Student: The target is bacterial translation initiation factor IF-3: MEKRYRVNWQIRAKDVRVIDPDGKQIGIMPLREALRKAEEYGLDLVEVAPNADPPVCRIMDYGKFKYIQSKKAQEAKRKQHAATQIKEIKLRPSTDEHDLQIKLRKIKEFLGDGHKTKVRIIFRGRELAHKEVGEGLMQRILQEVSGIGKPDYQPKFEGRQIVVMLSPLSSKG

The starting minibinder is: SYEAERILEELVERFEDFEEEYNNGEEVDIFKLDELQEMVEKWMKRYKKTDPDIKNRVNDLLIEVVLFKFKVLQ

Predicted starting complex, target first:
């Protein structure tokens, strides 16, 4: 996530493409000249693309950049954990009432905790001849959780399963 | 080669998608741009011996991705 960059005297290229603090390309020049230009700005020379030909360097305040990068990385981890931590619940079309109530409790718990929850009803063997059983079960699940979650799309049949993604009605803040 | 060009065109399309997001006022995910830069750099390592014109196109793409990343960060 966070990328480490060579800065100032750490840069080893002979020639570099230089970008000024405003994002404008200054041109290709020897490293010593690029370092001198960074000094004129009172800033750092940062090798932002070492694998370019020649390597690309930008004149900028590296300390400020690292701070911004760190803050954005923290925000991204927080958002990614909330958005991509998807819980999954699997059922069979033949799931009995006792097991269904256990599964519903878990679905409600996941949605209450702010997680997106993928619900899959998986058909095996002769169950495929009776898709209406699984469709009925899915509709019942949607009805049972309607107060705390809603489907992102209409449940759809994919191969040997019915799948839906449920989103919480209120995000955990 | 054909494979190298096909992958390059896919990378260009992904970059153009990010540019469209930015131009539409949407928040562009800087970490997905980092991933794109890494993919371009991996392409350059894998196809070092490809046609010079293709290598120049990829180098230009890398520069454009880097410039765009810092534009998004400002």
């Amino acid at each position: 996530m966070e990328k480490r960059y060579r800065v100032n005297w750490q840069i080893r290229a002979k020639d570099v493409r230089v970008i000024d603090p405003d994002g404008k390309q200054i041109g290709i020049m020897p490293l010593r000249e690029a370092l001198r230009k960074a000094e004129e700005y009172g800033l750092d020379l940062v090798e932002v693309a070492p694998n370019a030909d020649p390597p690309v360097c930008r004149i900028m305040d590296y300390g400020k950049f690292k701070y911004i990068q760190s803050k954005k990385a923290q925000e991204a981890k927080r958002k990614q954990h909330a958005a991509t931590q998807i819980k999954e619940i699997k059922l069979r079309p033949s799931t009995d009432e006792h097991d269904l109530q256990i599964k519903l409790r878990k679905i409600k718990e996941f949605l209450g905790d702010g997680h997106k929850t993928k619900v899959r009803i998986i058909f095996r063997g002769r169950e495929l001849a009776h898709k209406e059983v699984g469709e009925g079960l899915m509709q019942r699940i949607l009805q049972e959780v309607s107060g705390i979650g809603k489907p992102d799309y209409q449940p759809k049949f994919e191969g040997r399963q019915i799948v839906v993604m449920l989103s919480p009605l209120s995000s955990k803040g | 080669s054909y494979e190298a060009e096909r992958i390059l065109e896919e990378l260009v399309e992904r970059f153009e998608d990010f540019e469209e997001e930015y131009n539409n006022g949407e928040e562009v995910d800087i970490f997905k741009l980092d991933e794109l830069q890494e993919m371009v750099e991996k392409w350059m390592k894998r196809y070092k011996k490809t046609d010079p014109d293709i290598k120049n196109r990829v180098n230009d793409l890398l520069i454009e991705v880097v410039l765009f990343k810092f534009k998004v960060l400002q």

Tutor: Every structure and change in binding here is a computed prediction, not an experimental observation.

Student: What does E to I at position 3 do? The binder's E3, in helix 1, has no lasting contact with the target.

Tutor: That swap is predicted to be harmless. Isoleucine makes no lasting contact either. Elsewhere, the binder's K55 gains a salt bridge to the target's D53, without evident benefit. The starting sequence remains the working design.

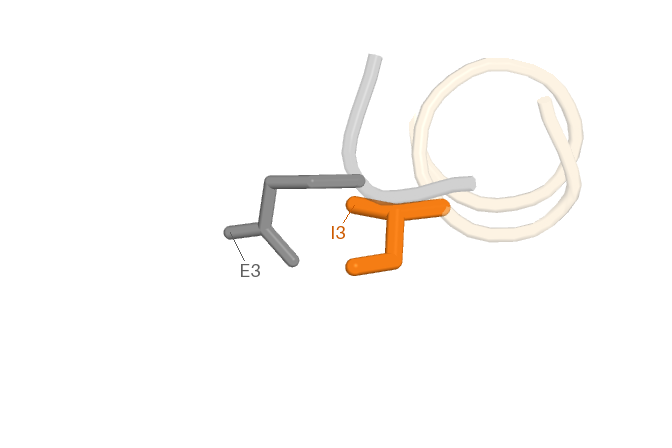
E to I at position 3, with no target residue close enough to draw; close-ups show old side chains in gray, new ones in orange and target residues in blue. Here and below, any dashes link polar atoms that lie close in one sampled model; some don't hold up in repeat predictions, and the text doesn't count them.

Student: And E to R at position 35, in helix 2? That glutamate also lacks a steady partner.

Tutor: The charge reversal is predicted to be neutral, and is not kept. Arginine finds no partner either, which probably explains why the charge matters little.

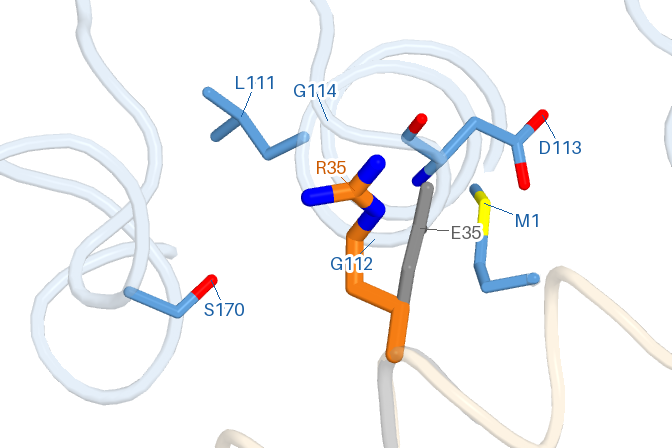
E to R at position 35, with target residues including M1, D113 and S170.

Student: What about E to Y at position 27, F to Y at 31 and E to K at 41? The binder's loop residue E27 grazes the target's K79. In helix 2, F31 rests against the target's M1, K72, A73 and A76, and E41 against its N51.

Tutor: Together they are predicted to be harmful, so none is kept. The binder shifts. Positions 27 and 41 keep their partners, but Y31 holds only the target's A76, and the binder's F70 trades the target's R58 for Y5. The added hydroxyl may fit poorly against the target's helix, though no swap can be blamed individually.

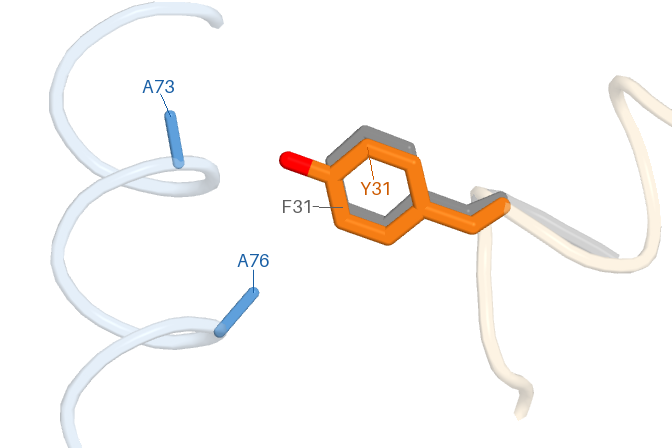
F to Y at position 31, with the target's A73 and A76.

Student: Suppose we make M to L at position 44, K to Q at 45 and L to F at 62. The binder's M44 brushes the target's N51, K45 has no steady contact, and L62, in helix 3, sits against the target's A52.

Tutor: This variant is also predicted to be harmful and is set aside. L44 and Q45 only skim the target, while F62 spreads over its A49, N51 and A52. The ring may be too bulky for that loop, but the other swaps could contribute.

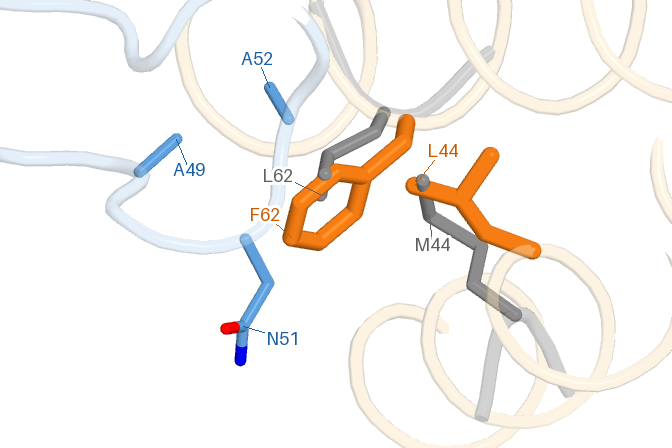
L to F at position 62 and M to L at 44, with the target's A49, N51 and A52.

Student: How about F to Y at position 31 with N to Q at 59 and L to F at 67? Besides F31's contacts on the target's helix, N59 hydrogen-bonds to the backbone of the target's D53, and L67 lies against its I19 and Q25.

Tutor: That combination is predicted to be very harmful. No reliable bound arrangement emerges, so there are no new contacts to read. Enlarging three interface residues at once may spoil the fit. The working design stands.

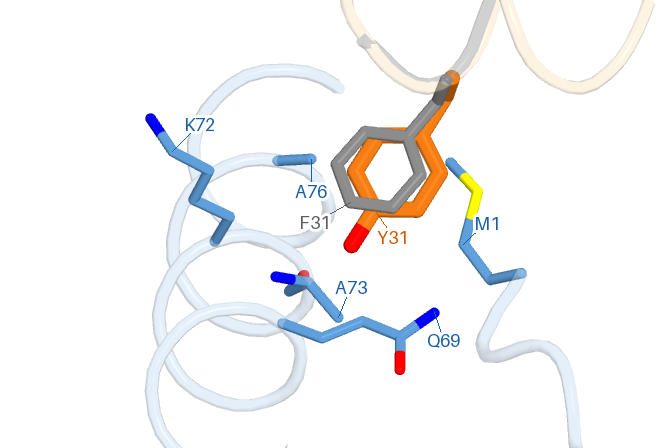
F to Y at position 31, with the target's M1, Q69, K72, A73 and A76.

Student: What of E to Q at position 27, E to L at 41 and L to S at 67? The old residues touch the target's K79 faintly, its N51, and its I19 and Q25, respectively.

Tutor: These are predicted to be severely harmful and are dropped. Again the binder has no dependable placement. Serine would leave the target's greasy I19 less covered, and leucine cannot hydrogen-bond through its side chain to N51. Either could matter.

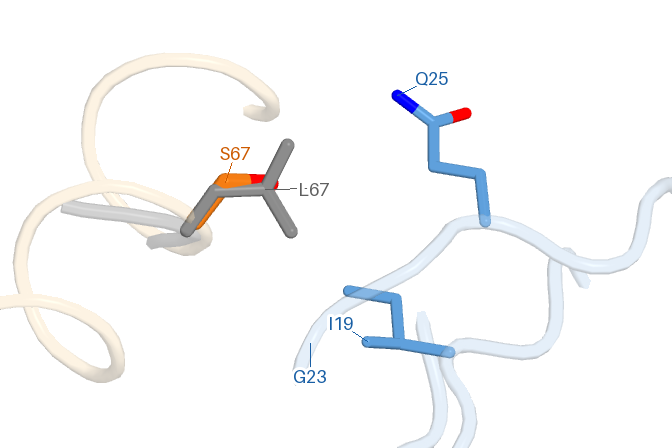
L to S at position 67, with the target's I19, G23 and Q25.

Student: What happens with E to R at position 35, E to D at 38 and M to I at 39? None of these helix 2 residues has a steady target contact.

Tutor: The trio is predicted to be helpful, and this variant becomes the working design. D38 forms a salt bridge with the target's K3, while R35 and I39 stay unpartnered. The binder shifts: its K45 meets the target's N51 and its K55 pairs with D53, though its F31 loses A73 and its L73 loses F65. The bridge to K3 is a plausible cause, and R35 did nothing alone, but D38 and I39 cannot be separated.

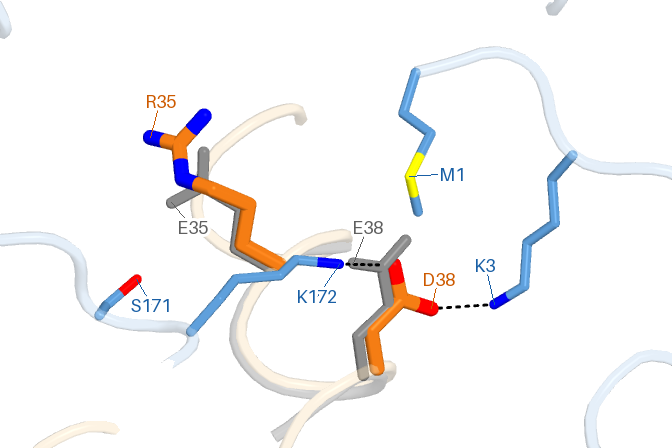
E to R at position 35 and E to D at 38, with target residues including M1 and K3.

Student: The binder's K45 now leans on the target's N51. What about K to E at position 45?

Tutor: It is predicted to be harmless. Glutamate rests on N51 too, and that uncharged partner seems to accept either charge. Lysine stays.

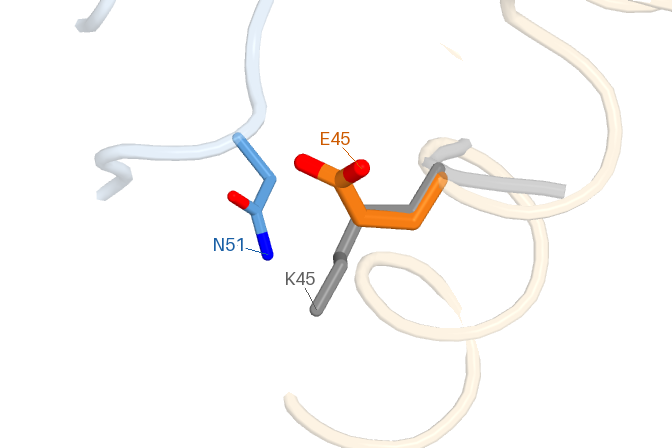
K to E at position 45, with the target's N51.

Student: And F to Q at position 70? That helix 3 ring nestles among the target's V48, R58, M60 and F65.

Tutor: This one is predicted to be harmful. Glutamine keeps only R58, giving up all three hydrophobic partners. The patch apparently needs a large nonpolar side chain, so phenylalanine stays.

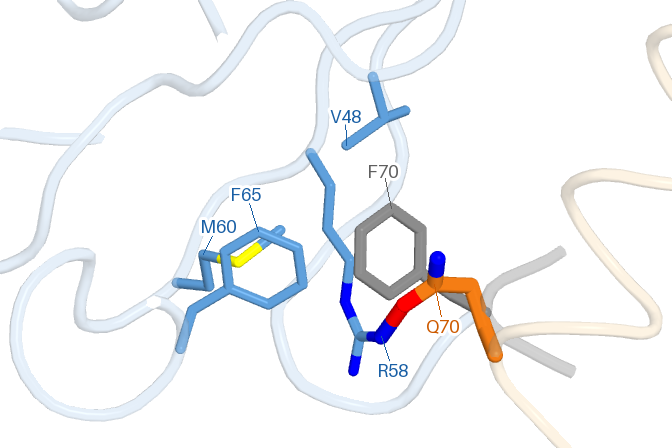
F to Q at position 70, with the target's V48, R58, M60 and F65.

Student: What does K to R at position 49 do? This lysine is in a binder loop, with no lasting target contact.

Tutor: The swap is predicted to be neutral and is not carried forward. Arginine keeps the charge and likewise finds no partner. The binder's L73 picks up the target's F65 and K72, to no clear advantage.

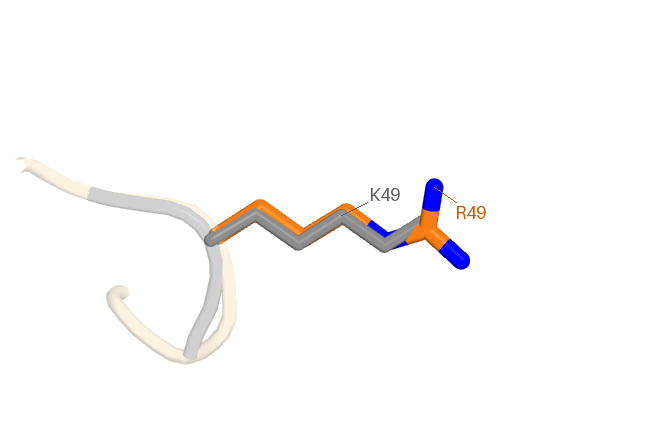
K to R at position 49, with no target residue close enough to draw.

Student: How does L to M at position 62 fare? In the working design, the leucine lies against the target's A49 and A52.

Tutor: Mild as it looks, it is predicted to be harmful, so leucine stays. Methionine keeps both alanines and reaches the target's N51, while the binder's K45 loses that residue. Phenylalanine reached N51 too, which suggests that compact, branched leucine fits this spot better than side chains with longer reach.

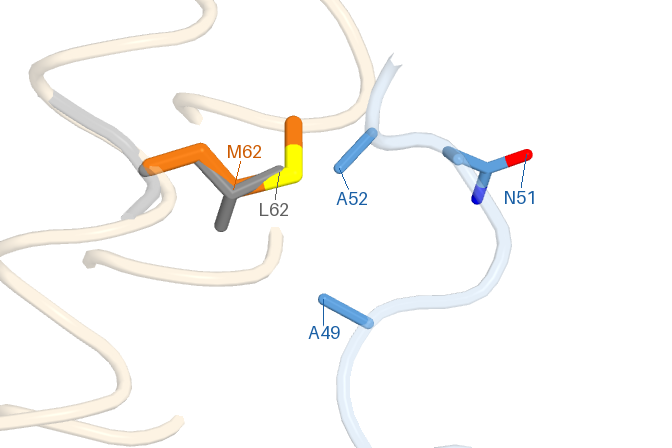
L to M at position 62, with the target's A49, N51 and A52.

Student: And L to Q at position 62, starting from those same two alanine contacts?

Tutor: Glutamine is predicted to be very harmful and is discarded. It keeps only the target's A52. The binder's Q37 loses its hydrogen bond to the target's V48 backbone, and its E41 leaves N51, although its K69 gains a hydrogen bond to Y5. A polar amide probably seats badly on the alanines and unsettles neighboring contacts.

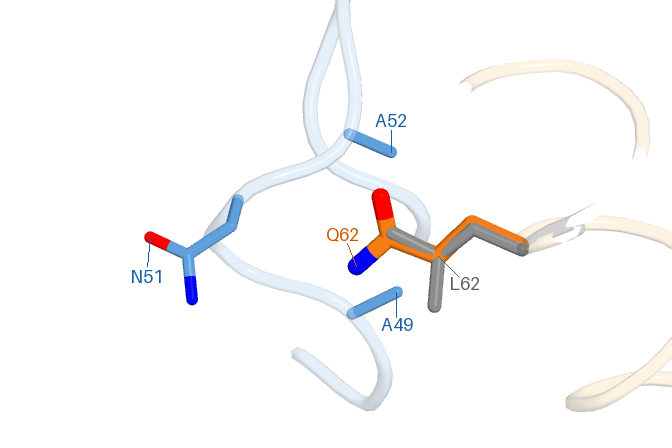
L to Q at position 62, with the target's A49, N51 and A52.

Student: Consider D to R at position 38, E to Y at 41 and L to V at 67. D38 pairs with the target's K3, E41 hydrogen-bonds to its N51, and L67 covers its I19 and Q25.

Tutor: The set is predicted to be strongly harmful, with no trustworthy bound structure, and is dropped. Arginine would put a positive charge near K3, tyrosine might crowd N51, and valine has less reach toward I19. Their shares of the damage are unknown.

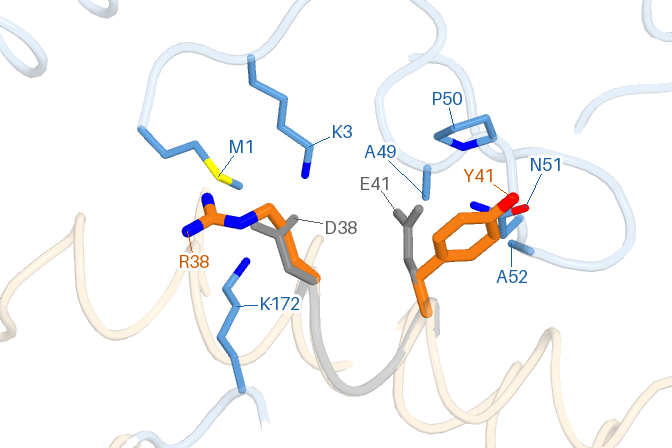
E to Y at position 41 and D to R at 38, with target residues including K3, A49, N51 and A52.

Student: What about F to Y at position 31, Q to D at 37 and N to Q at 59? F31 now touches the target's K72, E75, A76 and K79. Q37 hydrogen-bonds to the target's backbone at V48, and N59 does so at D53.

Tutor: They are predicted to be harmful together, leaving the working design unchanged. Y31 again holds only the target's A76. D37 trades the backbone bond for a salt bridge to the target's K3, while Q59 keeps its bond and adds the target's A52. The losses at 31 and 37 are the likelier culprits, though neither is isolated.

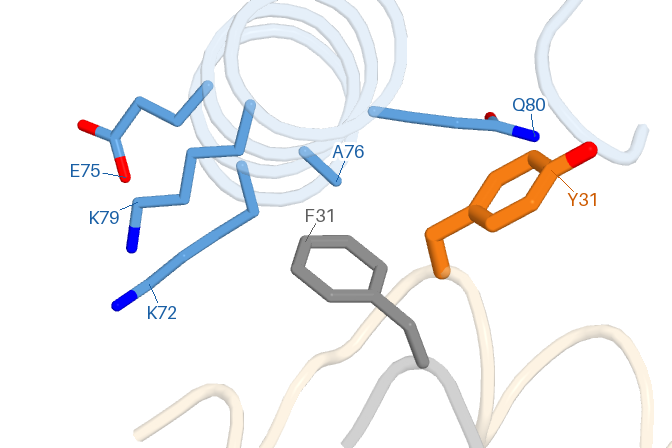
F to Y at position 31, with the target's K72, E75, A76, K79 and Q80.

Student: And I to N at position 39? The isoleucine has no steady contact with the target.

Tutor: It is predicted to be harmful, so isoleucine stays. Asparagine has no target partner either, yet the binder's I30, K45 and K55 lose the target's K72, N51 and D53, respectively. Direct contacts don't explain this. Asparagine is polar and a poor helix former, so it may disturb the binder's own fold.

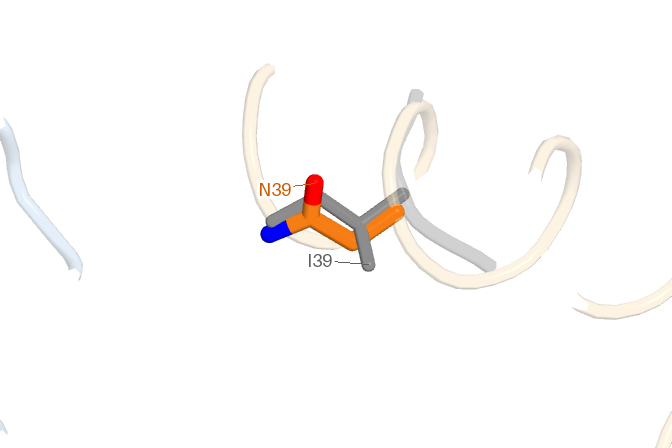
I to N at position 39, with no target residue close enough to draw.

Student: What does I to Y at position 30 do? That helix 2 isoleucine rests on the target's K72.

Tutor: Tyrosine is predicted to be helpful, and it joins the working design. It hydrogen-bonds to the target's Q69. The binder's F31 also regains the target's A73, its L73 regains F65, and its D34 forms a salt bridge with K3. Tyrosine probably reaches a polar partner that isoleucine cannot bond with, helping the surrounding contacts settle.

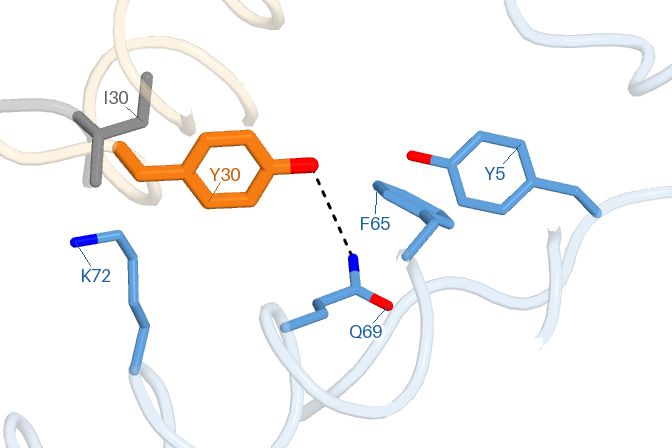
I to Y at position 30, with the target's Y5, F65, Q69 and K72.

Student: Which design comes out best overall?

Tutor: The one carrying I to Y at position 30, E to R at 35, E to D at 38 and M to I at 39. It is predicted to bind far better than the start, with a confidently modelled interface: SYEAERILEELVERFEDFEEEYNNGEEVDYFKLDRLQDIVEKWMKRYKKTDPDIKNRVNDLLIEVVLFKFKVLQ

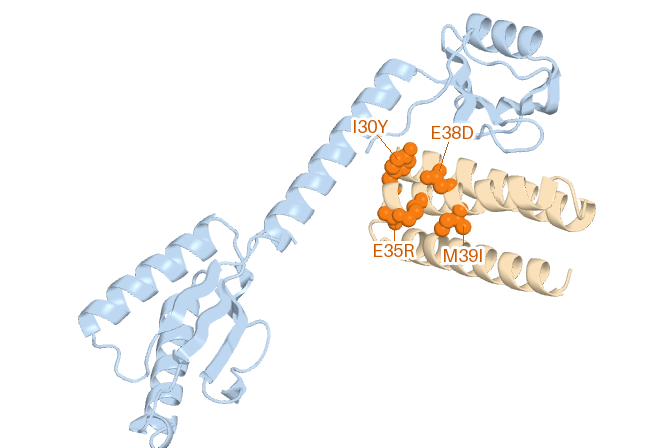
The final complex, with the target in pale blue, the binder in pale orange and the side chains that differ from the start as orange spheres.

Student: So what does this target want from a binder?

Tutor: The predictions favor a nonpolar face on helix 3, with a large ring at binder position 70 for the target's V48, M60 and F65, and leucine at 62 for its A49 and A52. On helix 2, they favor tyrosine at 30 for the target's Q69, and a nonpolar residue at 39, probably for the binder's own fold.

Less certainly, since none was tested alone, they favor phenylalanine at 31, leucine at 67 over the target's I19, and acids at 34 and 38 near its K3. The same goes for Q37, E41 and N59, which hydrogen-bond to the target's backbone at V48, N51 and D53.

Binder positions 3, 35, 45 and 49 tolerate the swaps tried. The predictions argue against polar residues at 39, 62 or 70, longer side chains at 62, and probably tyrosine at 31.